Q: What is the target, and where does the binder sit on it?

A: It is a CRISPR-associated protein from Eubacteriales, possibly a single domain of it. The site spans helices, strands and neighbouring loops. All structures and binding effects discussed here are computed, not measured.

Q: Here is the target sequence: MNFINLSNHPSSGWGEEQKQAAKQWGTIIDYPFPEVNAQSSTQNIKELAETIVISVLKKNPSAIMCQGEMTLTYQLVKLFKEKGLTVLAACSERKISETILPDGTYQKKAVFQFVKFREY

The starting design, a 66-residue minibinder, is: MTEDERERAQQLYDYFKEFLPEDMLQAVFEKAGGKDQPEALWNELQQMSQDEKQELFIQVFKKMDQ

Here is the predicted structure of the unmutated complex.
């Protein structure tokens, strides 16, 4: 059984905590989330979602992490749940990282750190 | 917005109005300038972080499952 990463964040770039959490579901398989353009109708999105579901089901999923364009994500989550599959979101926390630059000034950046998967 | 985007925005608006808990729905429209309209919701959702949008969808699906 496999953990399907249906997103545009390849698992090679995940922190170890996120990888270990996903591996409790199965081997991680990356599946890029398609781009959705402004010319896509609701029917286009539904048909695209159906095509993606067929393709993902061939990969023997035990869980699917689904993150991407809102209207396609909605249709995908709905269809996967109708098939009894676990659909997940990666939840992260906003952290503030401070760095002192060579000129002695401070730089603050927001860094997002993985916390857990939540079920849709 | 294109006509197709407006149709998709209407669909999300209908889902949120039906399934999102009232306090969360009110908070989203407050961020959208107090406008209870599909385009205002769509524009606000484009500004939200991924985590904020995911929380809204989690609540929608929980309600749909009841």
């Amino acid at each position: 059984m496999n953990f399907i990463n249906l997103s545009n964040h390849p698992s090679s770039g995940w922190g170890e905590e996120q990888k270990q959490a996903a591996k409790q579901w199965g081997t991680i398989i990356d599946y890029p989330f398609p781009e959705v353009n402004a010319q896509s109708s609701t029917q286009n999105i539904k048909e695209l979602a159906e095509t993606i579901v067929i393709s993902v089901l061939k990969k023997n999923p035990s869980a699917i992490m689904c993150q991407g364009e809102m209207t396609l994500t909605y249709q995908l989550v709905k269809l996967f749940k109708e098939k009894g599959l676990t659909v997940l979101a990666a939840c992260s926390e906003r952290k503030i990282s401070e760095t002192i630059l060579p000129d002695g000034t401070y730089q603050k950046k927001a860094v997002f750190q993985f916390v857990k998967f939540r079920e849709y | 917005m294109t006509e197709d985007e407006r149709e998709r925005a209407q669909q999300l608006y209908d889902y949120f109005k039906e399934f999102l808990p009232e306090d969360m729905l009110q908070a989203v429209f407050e961020k959208a300038g107090g406008k209870d309209q599909p385009e205002a919701l769509w524009n606000e959702l484009q500004q939200m972080s991924q985590d904020e949008k995911q929380e809204l969808f989690i609540q929608v699906f929980k309600k749909m499952d009841q």

Each candidate alters the baseline, meaning the best design so far. What does Gln46Ile do in the binder's third helix?

A: Gln46 only grazes target Met70, yet computed binding goes down sharply. No reliable bound arrangement emerges, and so faint an original contact does not explain why.

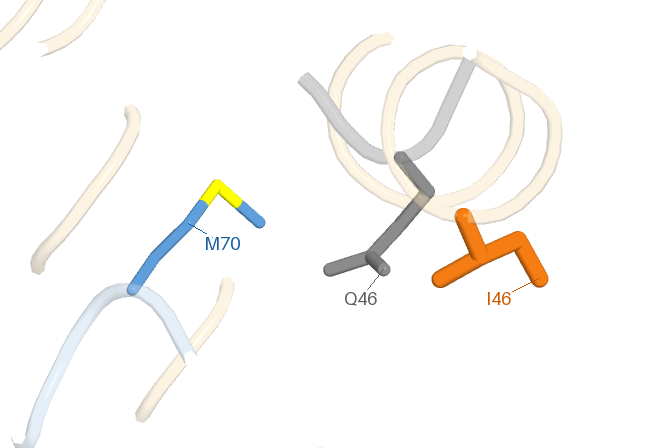
Gln46Ile is shown near target Met70, with the old side chain gray, the new one orange and target residues blue. The close-ups each come from a single predicted structure, whose polar contacts are dashed; the text counts only contacts that most of the models share.

Q: And Gln46Tyr, at the same position?

A: Replacing that glancing contact with a ring is also predicted to weaken binding greatly, leaving the binder's placement uncertain. Both replacements are more hydrophobic and less flexible than glutamine, which may matter here.

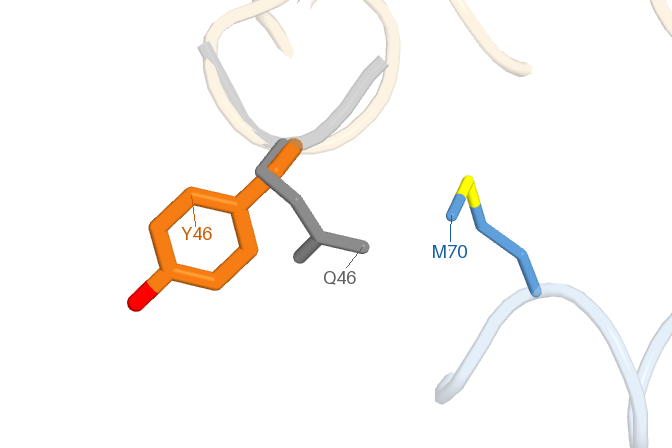
Gln46Tyr is overlaid on the baseline pose beside target Met70.

Q: What about Leu12Phe, in the first helix?

A: Leu12 rests against target Met70 and Thr71. The predicted effect is strongly negative, with no dependable pose. A rigid aromatic ring may be too bulky for the space leucine fills.

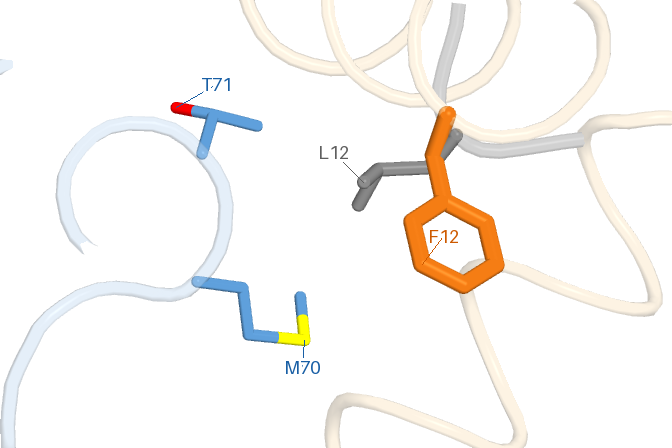
Leu12Phe is overlaid on the baseline pose beside target Met70 and Thr71.

Q: How does Arg8Tyr fare, one turn earlier?

A: Arg8 forms a salt bridge with target Glu69, hydrogen-bonds to Thr71 and the backbone of Asn37 and Ser40, and lies against Ser41 and Thr71. The candidate is expected to be a much weaker binder, and its position is unresolved. Tyrosine presumably cannot replace arginine's charge and its fan of hydrogen-bond donors.

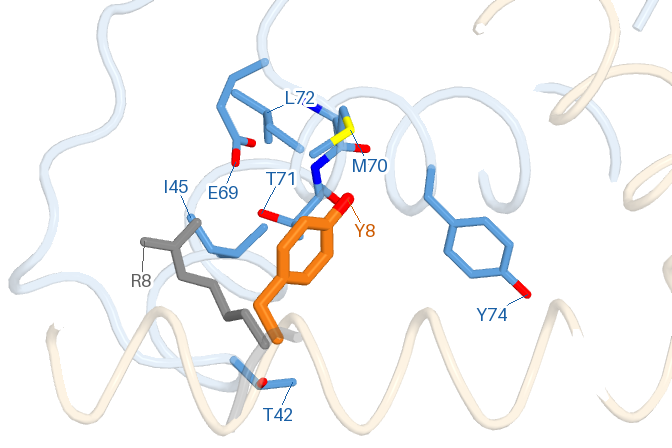
Arg8Tyr is overlaid on the baseline pose near target Glu69, Met70 and Thr71.

Q: What happens with Asp65Tyr, at the end of the fourth helix?

A: Asp65 pairs with target Lys81 in a salt bridge. Computed binding drops steeply, and no clear complex is predicted. Losing the complementary negative charge is a plausible cause.

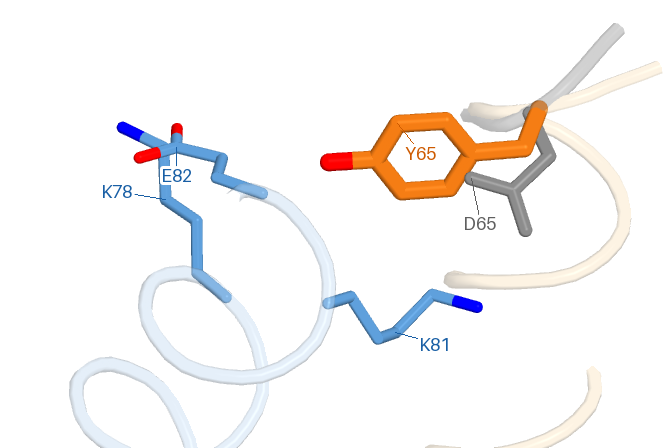
Asp65Tyr is overlaid on the baseline pose near target Lys78, Lys81 and Glu82.

Q: And Asp4Glu, early in the first helix?

A: Asp4 nestles against the target loop at Gln39, Ser40 and Ser41. The substitution is predicted to weaken binding severely, with no trustworthy placement. Since the charge is unchanged, the extra length may be the problem.

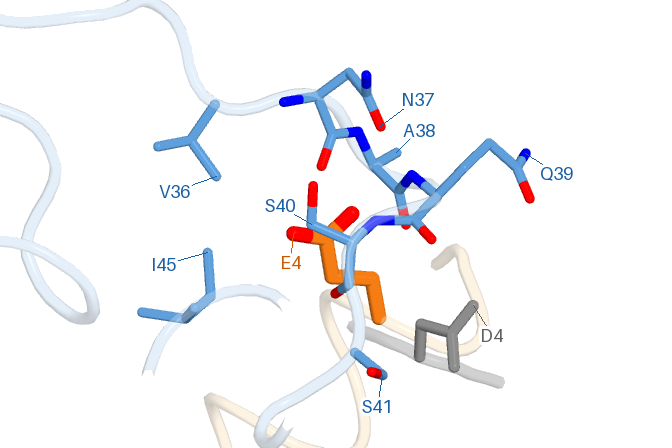
Asp4Glu is overlaid on the baseline pose beside target Gln39, Ser40 and Ser41.

Q: What does Asp51Ala do in the fourth helix?

A: Asp51 touches target Ser92 and hydrogen-bonds to both its side chain and backbone. The predicted effect is large and negative, and the binding geometry becomes uncertain. Alanine's methyl group can form neither bond, which probably accounts for the loss.

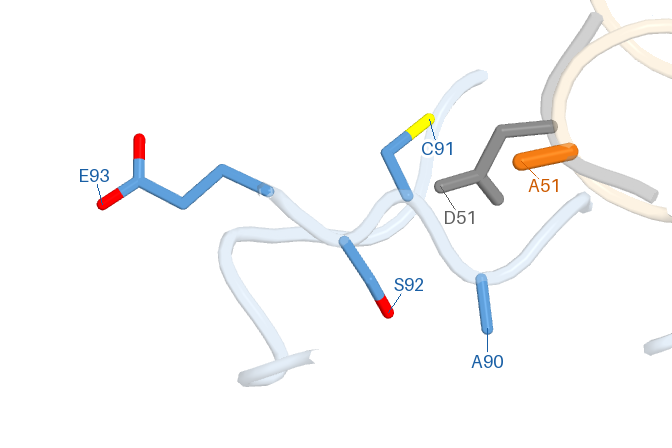
Asp51Ala is shown beside the target strand from Ala90 to Glu93.

Q: How about Phe61His, further along that helix?

A: Phe61 sits among target Tyr74, Val77, Lys78, Lys81 and Tyr120. Computed binding falls a long way, without a credible pose. The smaller, more polar histidine likely fits poorly on a surface of rings and hydrocarbon, including the lysine stems.

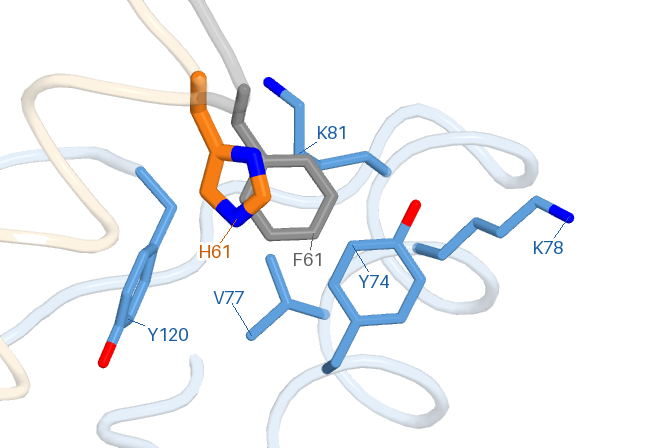
Phe61His is overlaid on the baseline pose among target Tyr74, Val77, Lys78, Lys81 and Tyr120.

Q: And Trp42Asn, in the third helix?

A: Trp42 lies against target Met70 and Thr71. This is expected to be a far weaker binder, and it cannot be placed reliably. A small amide probably fails to replace the broad packing surface of the indole ring.

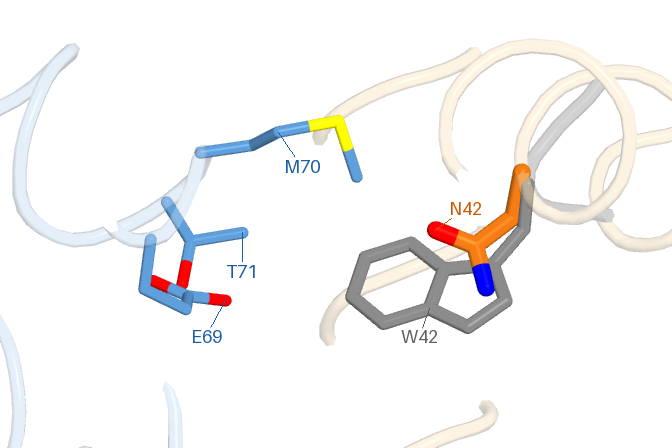
Trp42Asn is overlaid on the baseline pose near target Glu69, Met70 and Thr71.

Q: What happens with Phe57Leu, in the fourth helix?

A: Phe57 contacts target Met70, Thr73 and Tyr120. Computed binding goes up, and this candidate becomes the baseline. Leucine keeps those partners, while binder Phe16 now reaches target Met70 and binder Gln54 hydrogen-bonds to the backbone of target Ala90. Binder Thr2 and Leu12 lose their packing against target Ala38 and Thr71 respectively, and binder Glu7 loses its bond to the backbone of target Thr42. The smaller hydrophobic side chain may let the helices settle into a better overall fit.

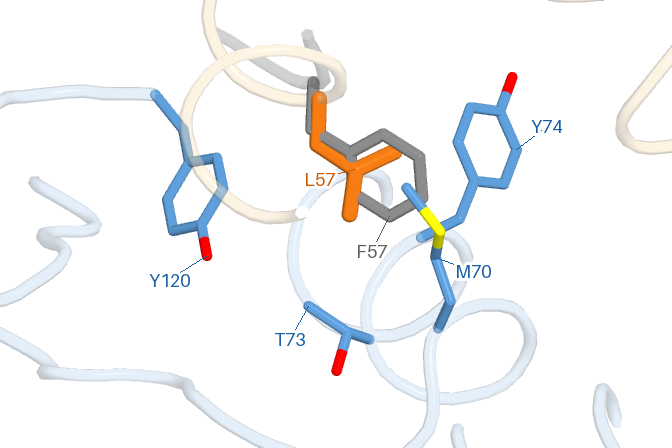
Phe57Leu is shown among target Met70, Thr73, Tyr74 and Tyr120.

Q: What about Tyr15Leu, in the first helix?

A: Tyr15 leans on target Tyr74. The substitution is predicted to strengthen binding and joins Phe57Leu in the baseline. Leucine keeps the contact, binder Glu7 regains its bond to target Thr42, and binder Leu12 meets target Thr71 again. Less bulk here may seat the first helix more comfortably.

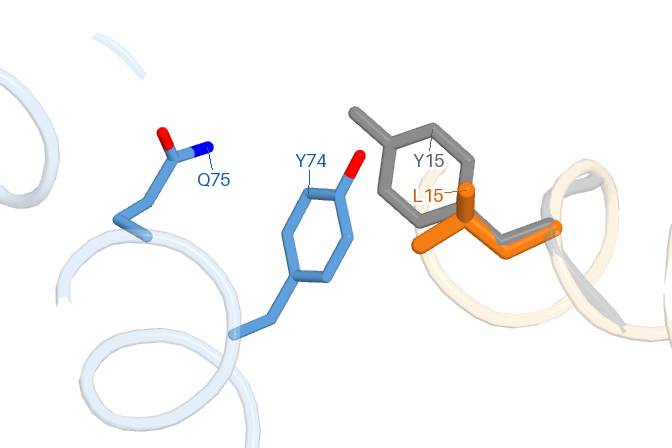
Tyr15Leu is shown beside target Tyr74 and Gln75.

Q: And Leu15Phe, at that same spot?

A: Leu15 rests on target Tyr74. With phenylalanine, the predicted effect is strongly negative, so leucine stays. The ring still touches Tyr74, so the contacts alone do not explain the drop. Since tyrosine and phenylalanine both trail leucine, a compact aliphatic shape seems preferred.

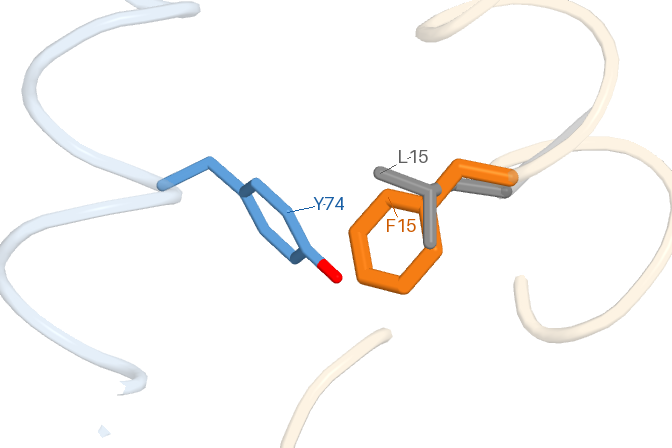
Leu15Phe is shown against target Tyr74.

Q: How does Phe61Arg fare?

A: Phe61 occupies the target patch around Tyr74, Val77 and Tyr120. Computed binding goes down heavily, with no well-defined complex. Arginine would bring a positive charge near target Lys78 and Lys81. Together with the histidine result, this suggests that the patch needs a nonpolar partner.

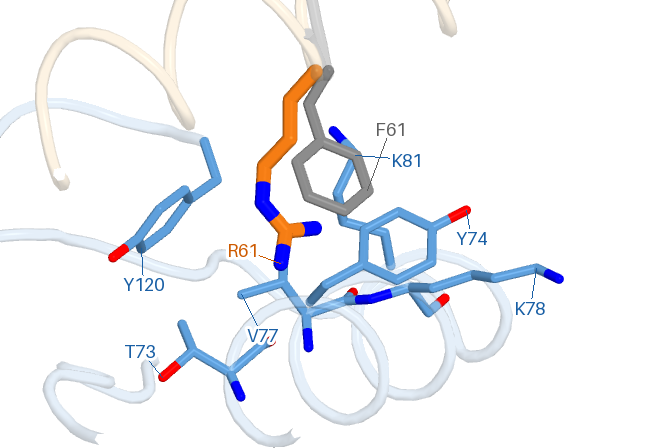
Phe61Arg is overlaid on the baseline pose near target Tyr74, Val77, Lys78, Lys81 and Tyr120.

Q: What does Glu5Pro do near the start of the first helix?

A: Glu5 touches target Ala38. The candidate is expected to be a weaker binder. Proline makes no lasting contact with the target, and its constrained backbone might also alter the helix's opening turn.

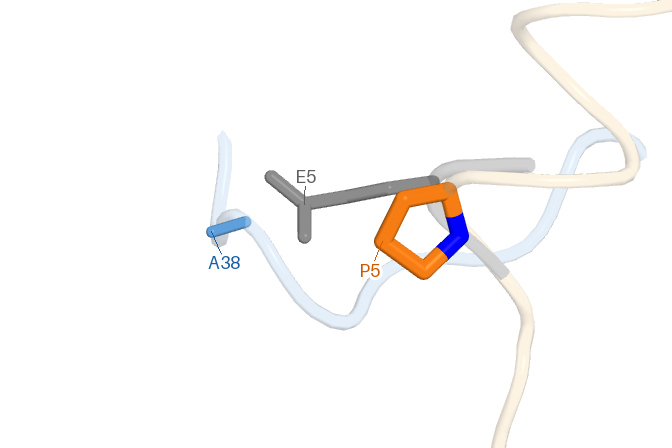
Glu5Pro is shown near target Ala38.

Q: And Phe16Asn, further along that helix?

A: Phe16 presses against target Met70. The substitution is predicted to weaken binding greatly. Asparagine finds no consistent target partner, binder Glu7 loses its bond to target Thr42, and binder Gln54 comes away from target Ala89. The ring may both cover the methionine and help hold the binder in position.

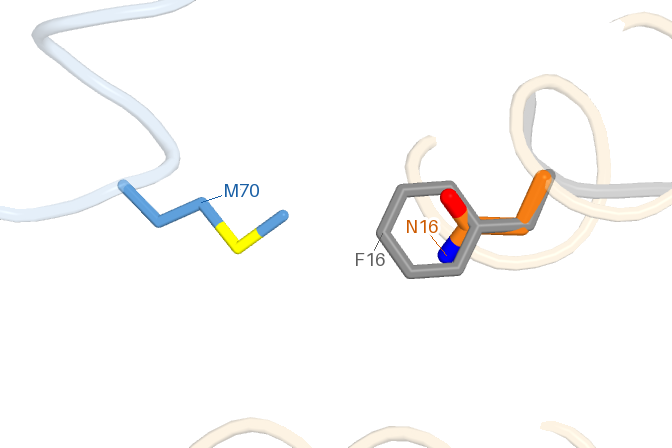
Phe16Asn is shown near target Met70.

Q: What about Gln54Asn, in the fourth helix?

A: Gln54 lies against target Gln67 and Ala89, hydrogen-bonding to Gln67 and the backbone of Ala90. The predicted effect is positive, and the substitution enters the baseline. Asparagine preserves all those contacts. Elsewhere, binder Thr2 touches target Ala38 again, while binder Arg8 picks up contact with target Ile45 and a bond to the backbone of target Asn37. A shorter amide may satisfy the same partners while letting the binder sit closer.

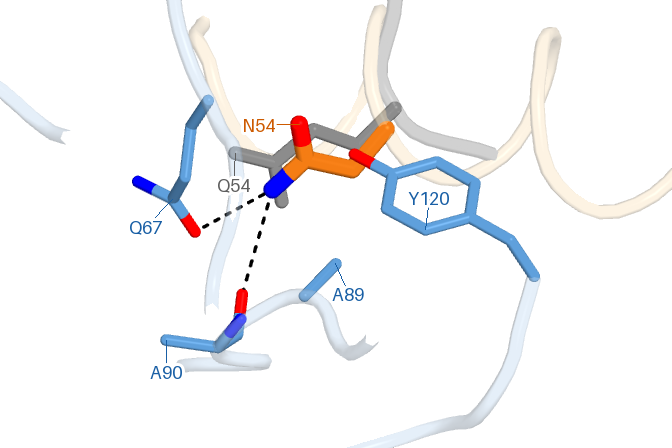
Gln54Asn is shown among target Gln67, Ala89, Ala90 and Tyr120.

Q: How does Asn54Thr compare?

A: Asn54 links target Gln67 with the strand at Ala89 and Ala90. Computed binding goes down, so asparagine stays. Threonine retains only the hydrogen bond to Gln67. Binder Arg8 gains a bond to the backbone of target Ala38 and binder Leu56 meets target Met70, but binder Thr2 loses its hold on Ala38 and binder Glu7 its bond to target Thr42. Threonine apparently cannot span the partners that either amide reaches.

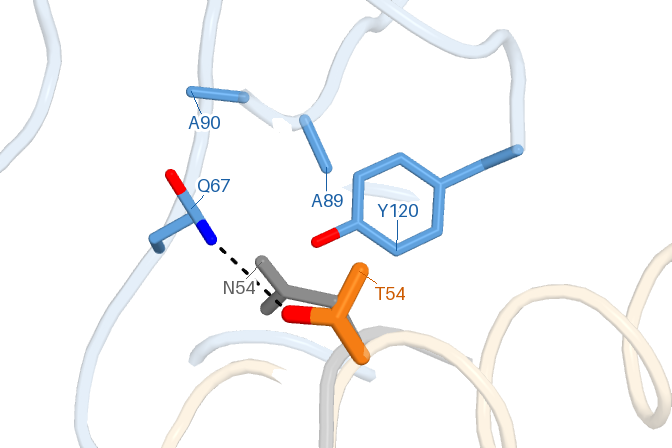
Asn54Thr is shown among target Gln67, Ala89, Ala90 and Tyr120.

Q: What happens with Leu57Lys?

A: Leu57 is now surrounded by target Met70, Thr73, Tyr74 and Tyr120. The candidate is expected to be a much weaker binder, with no convincing pose. Burying a charge where leucine or phenylalanine can sit is probably costly.

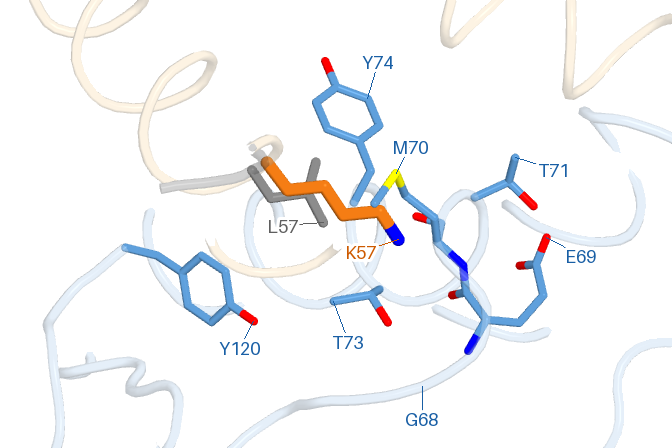
Leu57Lys is overlaid on the baseline pose near target Met70, Thr73, Tyr74 and Tyr120.

Q: And Gln11Arg, in the first helix?

A: Gln11 hydrogen-bonds to target Thr42. Computed binding is essentially unchanged, and the baseline keeps glutamine. Arginine only brushes Thr42, although binder Glu7 gains a hydrogen bond to that residue and binder Arg8 now touches it. Binder Leu12 loses contact with target Thr71. The gains and losses seem to cancel.

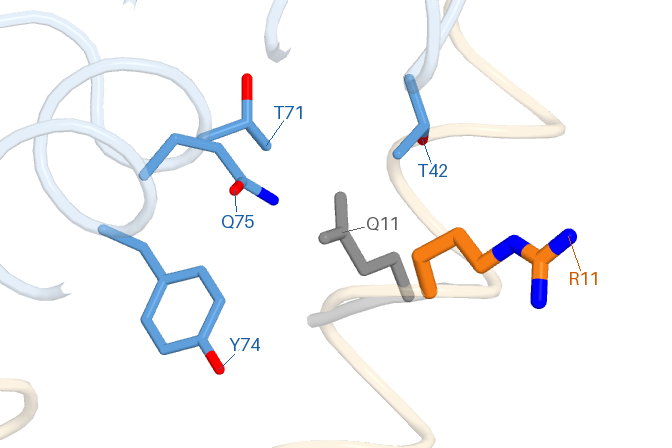
Gln11Arg is shown near target Thr42, Thr71, Tyr74 and Gln75.

Q: Which design is best overall?

A: Tyr15Leu + Gln54Asn + Phe57Leu, which is predicted to bind far more strongly than the starting design and has a confidently modelled interface. Its sequence is: MTEDERERAQQLYDLFKEFLPEDMLQAVFEKAGGKDQPEALWNELQQMSQDEKNELLIQVFKKMDQ

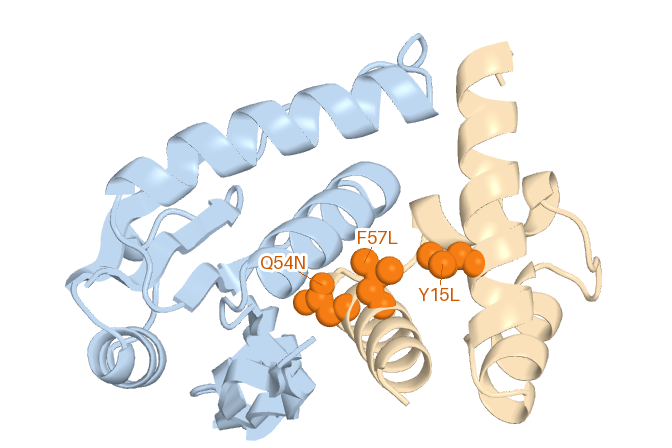
The whole final complex shows the target in pale blue and the binder in pale orange, with Tyr15Leu + Gln54Asn + Phe57Leu as orange spheres.

Q: What does this target want from a binder?

A: The predictions favor a hydrophobic centre over target Met70, Tyr74, Val77 and Tyr120 and their neighbours. On the binder, that means leucines at 12, 15 and 57, and large aromatics at Phe16, Trp42 and Phe61. Size has to suit each position, since phenylalanine trails leucine at all three leucine sites.

Around that centre, they favor polar side chains of the appropriate reach. Binder Arg8 serves target Glu69 and nearby loop backbone, binder Asp4 fits the loop around target Ser40, binder Asp51 bonds to target Ser92, and binder Asp65 pairs with target Lys81. A short amide at binder position 54 best joins target Gln67 and Ala90.

Binder position 11 tolerates arginine, but the predictions argue against polar or charged replacements in the hydrophobic centre, removing the charged anchors, lengthening Asp4 and putting proline at 5. They also favor keeping binder Gln46 over isoleucine or tyrosine, even though it scarcely meets the target.